The target is UPF0342 protein gbs1446 from Streptococcus agalactiae serotype III.

Target sequence: MANVYDLANELERAVRALPEYQAVLTAKAAIENDADAQVLWQDFLAAQSKVQEMMQSGQMPSQEEQDEMSKLGEKIESNDLLKVYFDHQQRLSVYMSDIEKIVFAPMQDLM

Starting nanobody, numbered sequentially along the chain: EVQLVESGGGVVQPGGSLRLSCAASGFILGANRMSWVRQAPGKGPEWVSSIAPLLGGTMYADSVKGRFTISRDNSKNTLYLQMNSLRPEDTALYYCAKDKYNWPQIDRSSQGTLVTVSS

Here is the predicted structure of the unmutated complex.
Amino acid sequence: MANVYDLANELERAVRALPEYQAVLTAKAAIENDADAQVLWQDFLAAQSKVQEMMQSGQMPSQEEQDEMSKLGEKIESNDLLKVYFDHQQRLSVYMSDIEKIVFAPMQDLM
Amino acid sequence: EVQLVESGGGVVQPGGSLRLSCAASGFILGANRMSWVRQAPGKGPEWVSSIAPLLGGTMYADSVKGRFTISRDNSKNTLYLQMNSLRPEDTALYYCAKDKYNWPQIDRSSQGTLVTVSS
């Protein structure tokens, strides 16, 4: 009888083999190899970190900060490589949500 | 299209509890980072809590830690906020937000649900 950890490791390998997962990997590599996309990627990561820090104190972005975030969003939407990355990420997330529902169904029975 | 409908607000005494709901349509809630935001009368909006997509964790503003619990039910495509030990300063209009690019985006067309904590 397979133990639960062996099955979890098999699931992890199966997820990595999904075409949806491979598409995200390919898109990420394309960003890493493009100087303009890499700059936008670092700007995105910095904005994400700043928002997380603000959220800890209950703060919301100021109007100026919201304008900066909006401008960054426009740059992301106009960059083909980042756009492809986020499109693939959304598709993968839908698939992973279905798996999460299956894996966590037993926990719902205990509630 | 994309819709978020909040419910569960009301009038409650200090120390009481309420459970807010946010019914989502037009997208898969569990695949997205979701947030609760509140706005007290005469004040700016305040972020309250977030839940990361999939198996990701939860985050809370310091002012509500230990009292509020965010959760979701993917089968109902619904987000929840369990609010315990309510205080008068928790009085606000509460609304949920779908995060874009992993930061909160407030949809001003959402009506929210009013929570009033008073004697």
């Amino acid at each position: 009888m397979a133990n639960v950890y062996d099955l979890a490791n098999e699931l992890e390998r199966a997820v990595r083999a999904l075409p949806e997962y491979q598409a995200v990997l390919t898109a990420k590599a394309a960003i890493e190899n493009d100087a303009d996309a890499q700059v936008l990627w670092q700007d995105f990561l910095a904005a994400q970190s700043k928002v997380q820090e603000m959220m800890q104190s209950g703060q919301m972005p100021s109007q100026e900060e919201q304008d900066e975030m909006s401008k960054l969003g426009e740059k992301i939407e106009s960059n083909d490589l980042l756009k492809v990355y986020f499109d693939h990420q959304q598709r993968l997330s839908v698939y992973m949500s279905d798996i999460e529902k299956i894996v966590f169904a037993p926990m719902q029975d205990l509630m | 299209e994309v819709q978020l409908v909040e419910s569960g607000g009301g009038v409650v005494q200090p120390g009481g509890s309420l459970r807010l709901s946010c019914a989502a349509s037009g997208f898969i809630l569990g695949a997205n980072r979701m947030s609760w935001v509140r706005q007290a009368p005469g004040k700016g909006p305040e972020w309250v809590s977030s839940i990361a997509p999939l198996l990701g964790g939860t985050m809370y503003a310091d002012s509500v830690k230990g009292r509020f619990t965010i959760s979701r039910d993917n089968s109902k495509n619904t987000l929840y906020l369990q609010m315990n030990s309510l205080r008068p300063e928790d009085t606000a209009l509460y609304y949920c937000a779908k995060d874009k690019y992993n930061w909160p985006q407030i949809d001003r067309s959402s009506q929210g649900t009013l929570v009033t904590v008073s004697s």

All structures and outcomes here are computed, from predicted complexes assessed at the interface, and none is measured.

## Variant 1: N102H

N102, in the binder's CDR3 loop, rests against target Q48. Following N102H, the binder is predicted to hold the target about as tightly as the starting design, which remains the incumbent, or best design so far.

Histidine keeps the Q48 contact and adds a hydrogen bond to it, while binder D62 loses a backbone hydrogen bond to target Q56. The gain and loss may cancel.

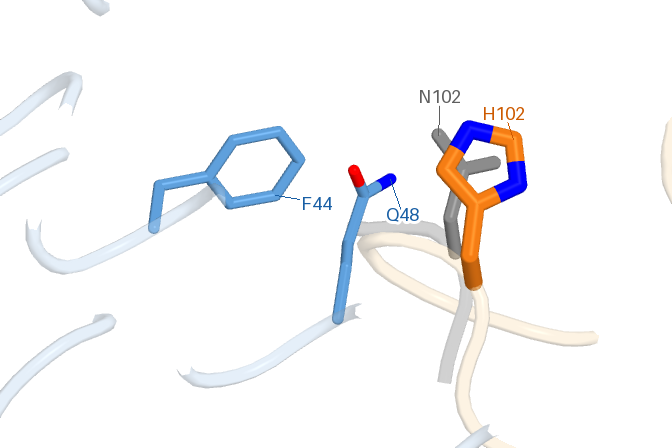
N102H beside target F44 and Q48, with the old side chain gray, the new one orange and target residues blue. Throughout, dashed lines are the polar contacts of just the one model drawn; a bond that most other predictions lack is treated as absent in the text.

## Variant 2: Y101F

Binder Y101 lies against target F44, I76 and F86 and hydrogen-bonds to E77. Carrying Y101F, the binder is expected to bind like the incumbent, which stays.

Phenylalanine lacks the hydroxyl and loses the E77 bond, but keeps the hydrophobic contacts and adds target G73. That bond seems dispensable, although new hydrogen bonds from binder Y60 and D62 to target Q56 may compensate.

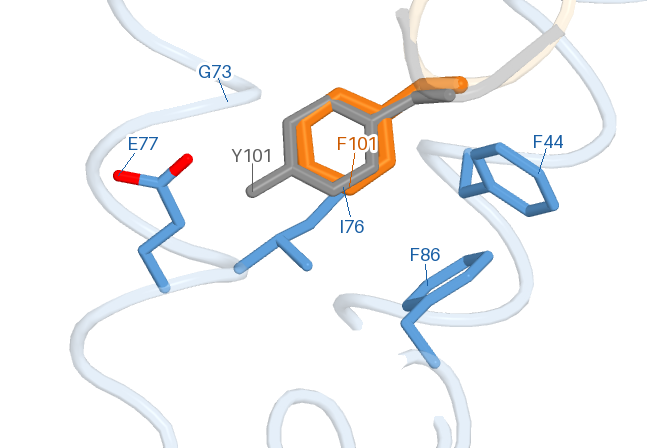
Y101F with target F44, G73, I76, E77 and F86.

## Variant 3: W103Y

Further along CDR3, W103 contacts target V51 and M69. Introducing W103Y sharply lowers predicted affinity, and the change is dropped.

The binder cannot be placed reliably, so its contacts offer no explanation. One possibility is that tyrosine's hydroxyl is poorly accommodated among these nonpolar side chains.

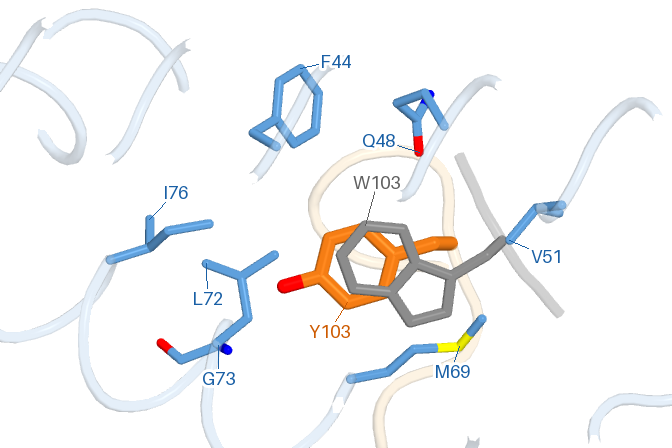
W103Y among target residues including F44, V51, M69 and L72.

## Variant 4: I28L+K100Y

I28, in the binder's CDR1, touches target V94, while K100 in CDR3 only grazes target E77. If I28L+K100Y is tested, it is predicted to come out far behind the incumbent. Neither change is kept.

No dependable binding arrangement emerges. One change moves a branch point and the other trades a charge for a ring, and this pair alone cannot separate their effects.

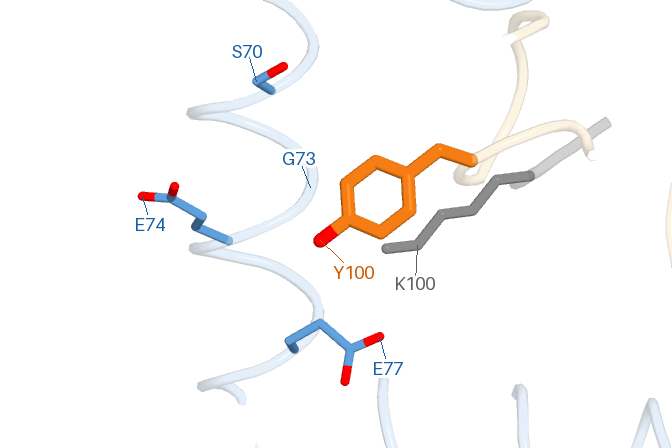
The K100Y change near target S70, G73, E74 and E77.

## Variant 5: L55K+M59S

In the binder's CDR2 region, L55 lies against target E100 and F104, and M59 brushes target Q52. In the presence of L55K+M59S, modelled binding appears greatly diminished, so the incumbent stands.

The complex is too uncertain for new contacts to be read. Lysine might look like a partner for E100, but it may sacrifice hydrophobic contact with F104. M59S could also be responsible.

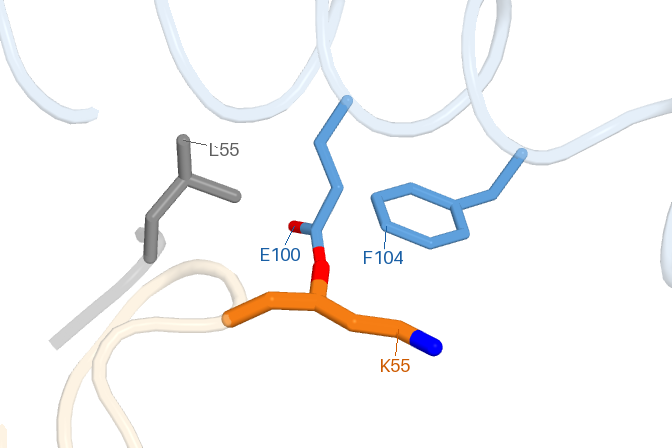
The L55K change beside target E100 and F104.

## Variant 6: N102M+W103V

Binder N102 contacts target Q48, and W103 contacts V51 and M69. Following N102M+W103V, the prediction is that the binder probably holds the target less tightly, and the pair is set aside.

M102 reaches target Q48 and Q52, and V103 meets V51, P61 and M69. However, binder Y101 loses target I76 and F86. Reshaping the loop may cost its neighbor useful packing, though neither change can be singled out.

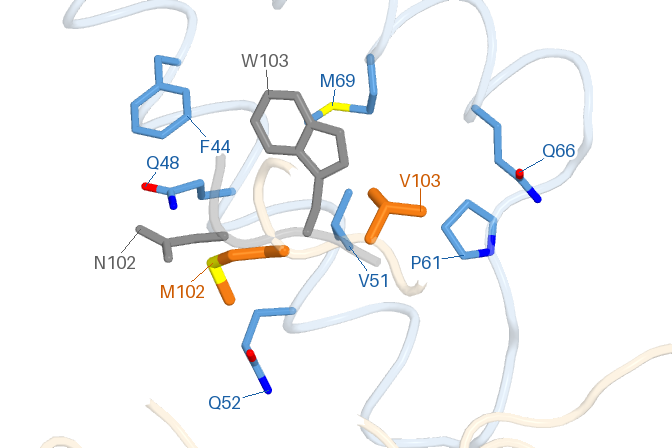
N102M+W103V with target residues including Q48, V51, Q52, P61 and M69.

## Variant 7: K100Y

Binder K100, in marginal contact with target E77, now changes alone. Carrying K100Y, the binder is computed to bind worse than the incumbent, so lysine stays.

Y100 and Y101 both gain contact with target G73, and binder R108 hydrogen-bonds to target Q63. These additions do not explain the decline. Removing a positive charge near the target's acidic E74 and E77 may cost more than they supply.

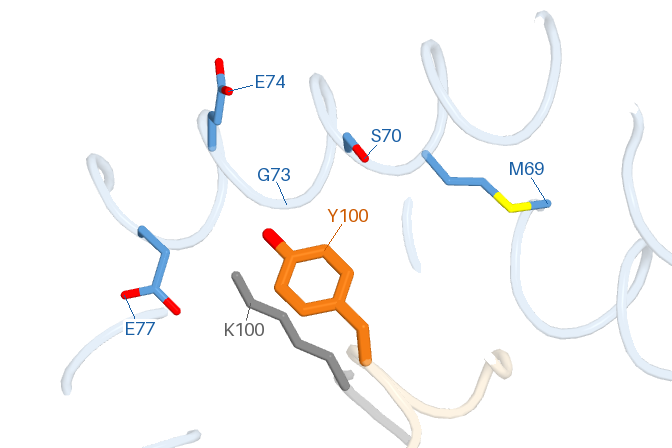
K100Y with target M69, S70, G73, E74 and E77.

## Variant 8: L54G+W103F

L54, in the binder's CDR2, sits against target M96 and S97, while W103 touches V51 and M69. Introducing L54G+W103F slightly raises predicted affinity, and this variant becomes the incumbent.

G54 only skims target M96, S97 and E100, and F103 keeps M69 but loses V51. Reduced contact does not account for the gain. Smaller residues might let the loops settle more comfortably against the target's helices, but neither change can take the credit alone.

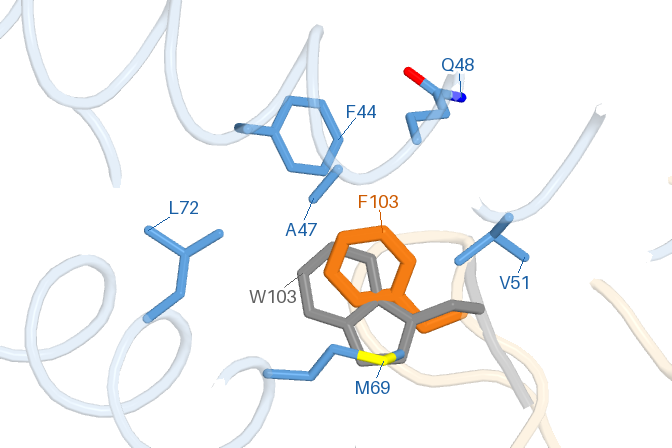
The W103F change among target residues including Q48, V51, M69 and L72.

## Variant 9: Y101N

In the new incumbent, Y101 contacts target F44, G73, I76 and F86 and hydrogen-bonds to E77. If Y101N is tested, it is expected to fall behind the incumbent, and tyrosine is retained.

N101 makes only a glancing contact with E77. Binder N102 trades target Q48 for F86, F103 picks up L72 and I76, and P104 loses M55. A small amide probably cannot replace the ring on this hydrophobic patch, even as its neighbors fill in.

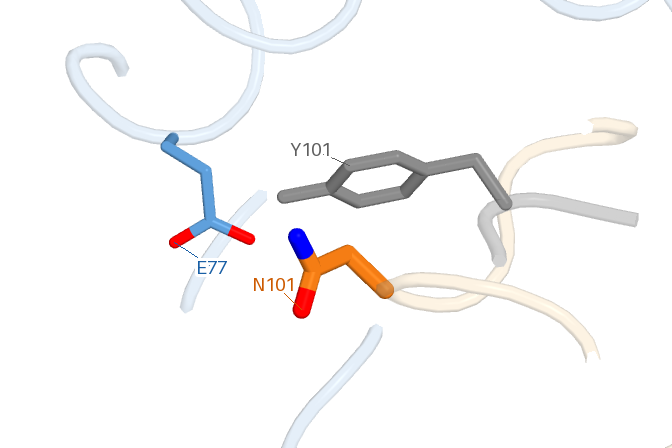
Y101N near target E77, with the old binder superimposed on the new pose.

## Variant 10: F103L

Binder F103 leans on target M69. In the presence of F103L, predicted binding appears slightly enhanced, and the incumbent now carries G54 and L103.

Leucine contacts target P61 and Q66 instead of M69. A branched aliphatic side chain may fit better than a flat ring where the target's loop meets the next helix.

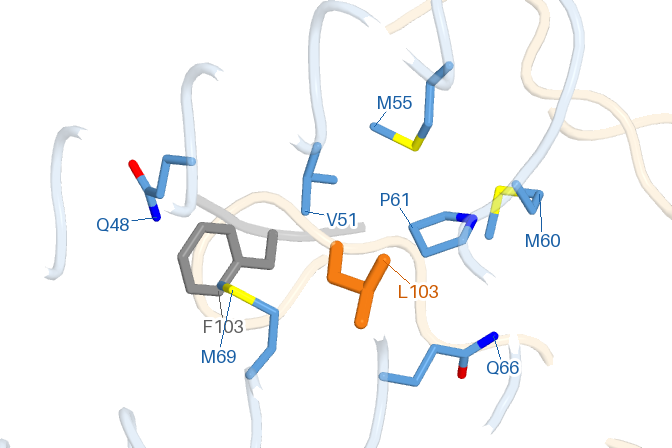
F103L with target residues including V51, P61, Q66 and M69.

## Variant 11: L55F

Binder L55 still rests on target E100 and F104. Following L55F, the binder is predicted to bind about as tightly as the incumbent, which keeps leucine.

The ring holds both contacts and extends to target M96, I99 and V103. Elsewhere, binder R33 gains a hydrogen bond to target Q52, but Y101 loses its bond to E77 and L103 leaves P61. The site seems to accept a larger hydrophobic residue without rewarding it.

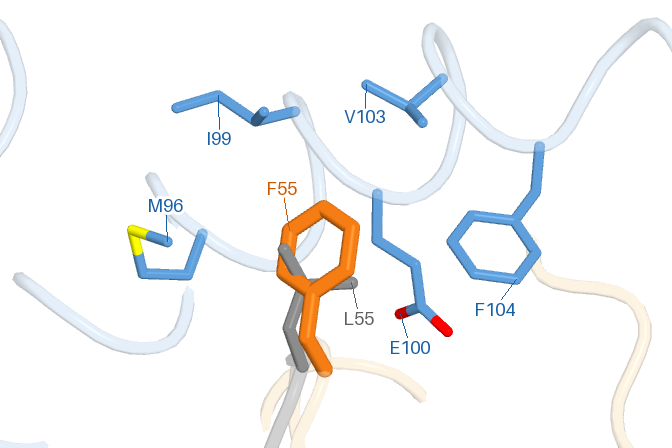
L55F against target M96, I99, E100, V103 and F104.

## Variant 12: Y101N+N102L

Binder Y101 covers target F44, G73, I76 and F86, with hydrogen bonds to E77 and, through the backbone, Q48. N102 also touches Q48. Carrying Y101N+N102L, the binder is modelled to bind worse than the incumbent, and the pair is discarded.

N101 hydrogen-bonds to E77, and L102 takes over F44 and F86. The binder shifts, however, and its framework residues P45, E46 and W47 lose contacts with target M60, G58 and Q56, respectively. Covering the patch from position 102 may come at the framework's expense.

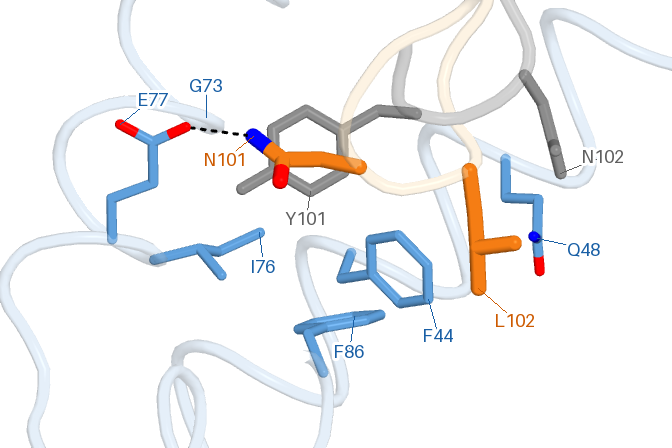
Y101N+N102L with target F44, Q48, G73, I76, E77 and F86.

## Variant 13: N102Q

Binder N102 lies beside target Q48, and glutamine lengthens it by a methylene group. Introducing N102Q leaves predicted affinity about the same, so the incumbent stays.

Q102 adds a hydrogen bond to Q48, and binder D73 and S75 bond to target Q108. Meanwhile, binder I28 loses target V94, and Y101 loses F44 and I76. As with histidine, a bond to Q48 brings no net benefit, perhaps because of losses elsewhere.

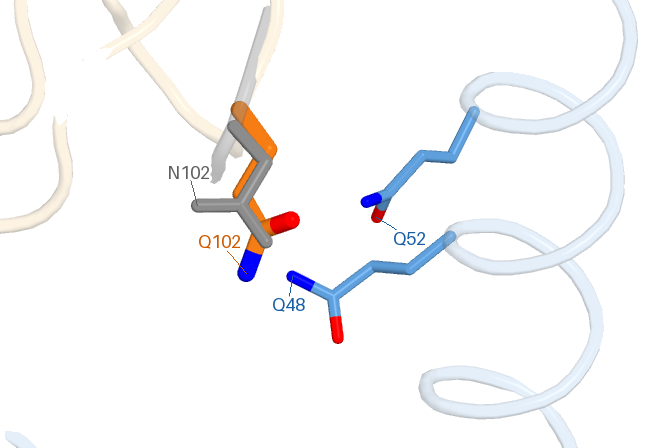
N102Q beside target Q48 and Q52.

## Variant 14: Y101F+Q105L

Binder Y101 occupies the patch around target F44, I76 and F86 and bonds to E77 and Q48, whereas Q105 has no consistent target partner. If Y101F+Q105L is tested, it is predicted to trail the incumbent. Neither change is carried forward.

L105 finds target M69 and S70, but F101 now touches only E77. Binder L55 also loses target F104, and N102 loses Q48. Since Y101F alone is neutral in the starting design, Q105L or the combination may be drawing the loop out of place.

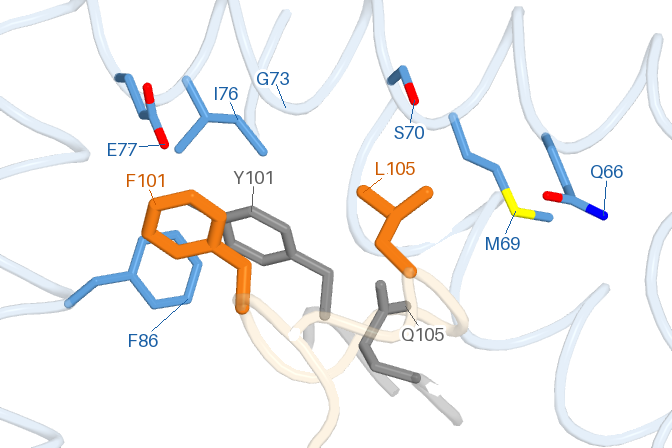
Y101F+Q105L with target residues including M69, S70, I76, E77 and F86.

## Variant 15: L103I

Binder L103 contacts target P61 and Q66, and isoleucine moves its branch point closer to the backbone. In the presence of L103I, computed binding appears enhanced, making this variant the incumbent.

I103 keeps both contacts and recovers target M69. Binder R33 gains a hydrogen bond to target Q52, D73 meets Q108, and Y101 exchanges F44 and I76 for M69. Because leucine and isoleucine are the same size, shape is the likely reason for the gain.

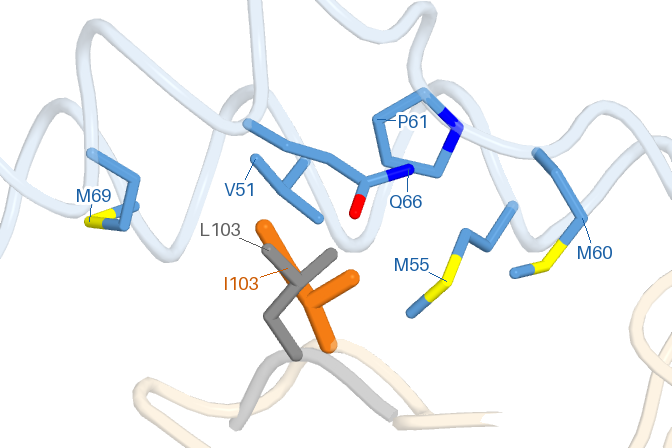
L103I among target V51, M55, M60, P61, Q66 and M69.

## Variant 16: Y101F

Binder Y101 now sits against target M69 and G73, still hydrogen-bonded to E77. Following Y101F, the binder is expected to bind about as tightly as the incumbent, so tyrosine remains.

F101 keeps M69 and G73, adds target F44 and forms a backbone hydrogen bond to Q48. Losing the E77 bond again has little net cost, which suggests that the ring matters more than its hydroxyl.

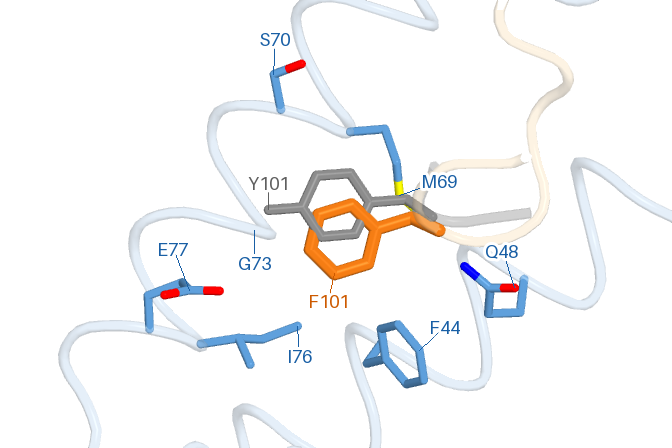
Y101F with target residues including F44, Q48, M69, G73 and E77.

## Variant 17: G57S

G57, in the binder's CDR2, makes no lasting contact with the target. Carrying G57S, the binder is predicted to bind like the incumbent, and the change is not adopted.

Serine finds no stable partner either, although binder Y101 regains target F44. This position probably lies too far from the target for a small side chain to matter.

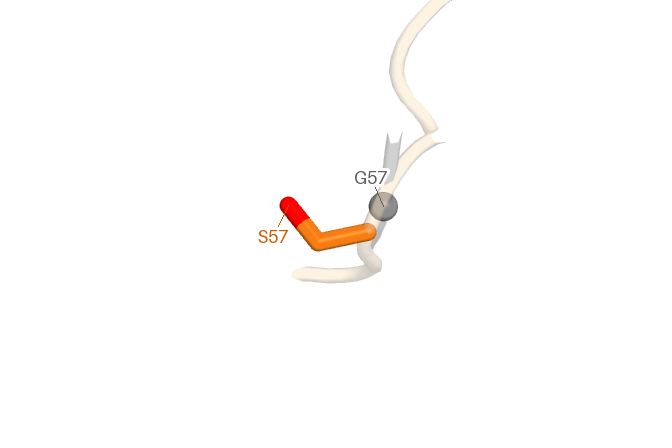
G57S, with no target residue near enough to be drawn.

## What the predictions favor

The best design overall is variant 15, which differs from the start by L54G+W103I. It is predicted to bind far better than the starting nanobody, with moderate confidence in the modelled interface.

Final sequence: EVQLVESGGGVVQPGGSLRLSCAASGFILGANRMSWVRQAPGKGPEWVSSIAPGLGGTMYADSVKGRFTISRDNSKNTLYLQMNSLRPEDTALYYCAKDKYNIPQIDRSSQGTLVTVSS

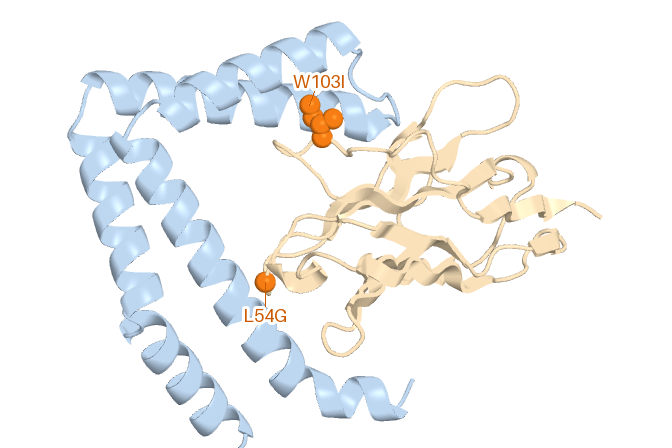
The whole final complex, with the target pale blue, the binder pale orange and the changes L54G+W103I marked by orange spheres.

In the binder's CDR3, the predictions favor a medium-sized aliphatic residue at 103, with isoleucine the best of those tried against target P61, Q66 and M69. Position 101 calls for an aromatic ring, either tyrosine or phenylalanine, near target G73. Position 102 accepts asparagine, histidine or glutamine beside target Q48. In CDR2, leucine or phenylalanine at 55 suits target F104, and glycine is acceptable at 54, though its own contribution is never isolated.

The favored design also preserves contacts whose importance no variant tests directly. Binder V37, P45, E46, W47, Y60, D62 and P104 engage the target stretch from M55 to M60. Binder I28 and A31 meet target V94, and binder R72 forms a salt bridge with target E100.

The predictions disfavor tyrosine at binder positions 100 and 103 and asparagine at 101. They also count against L55K+M59S, I28L+K100Y, Y101F+Q105L and probably N102M+W103V as pairs. Added contacts alone are a poor guide on this target, where the predictions appear to favor well-fitting nonpolar side chains that leave the framework contacts in place.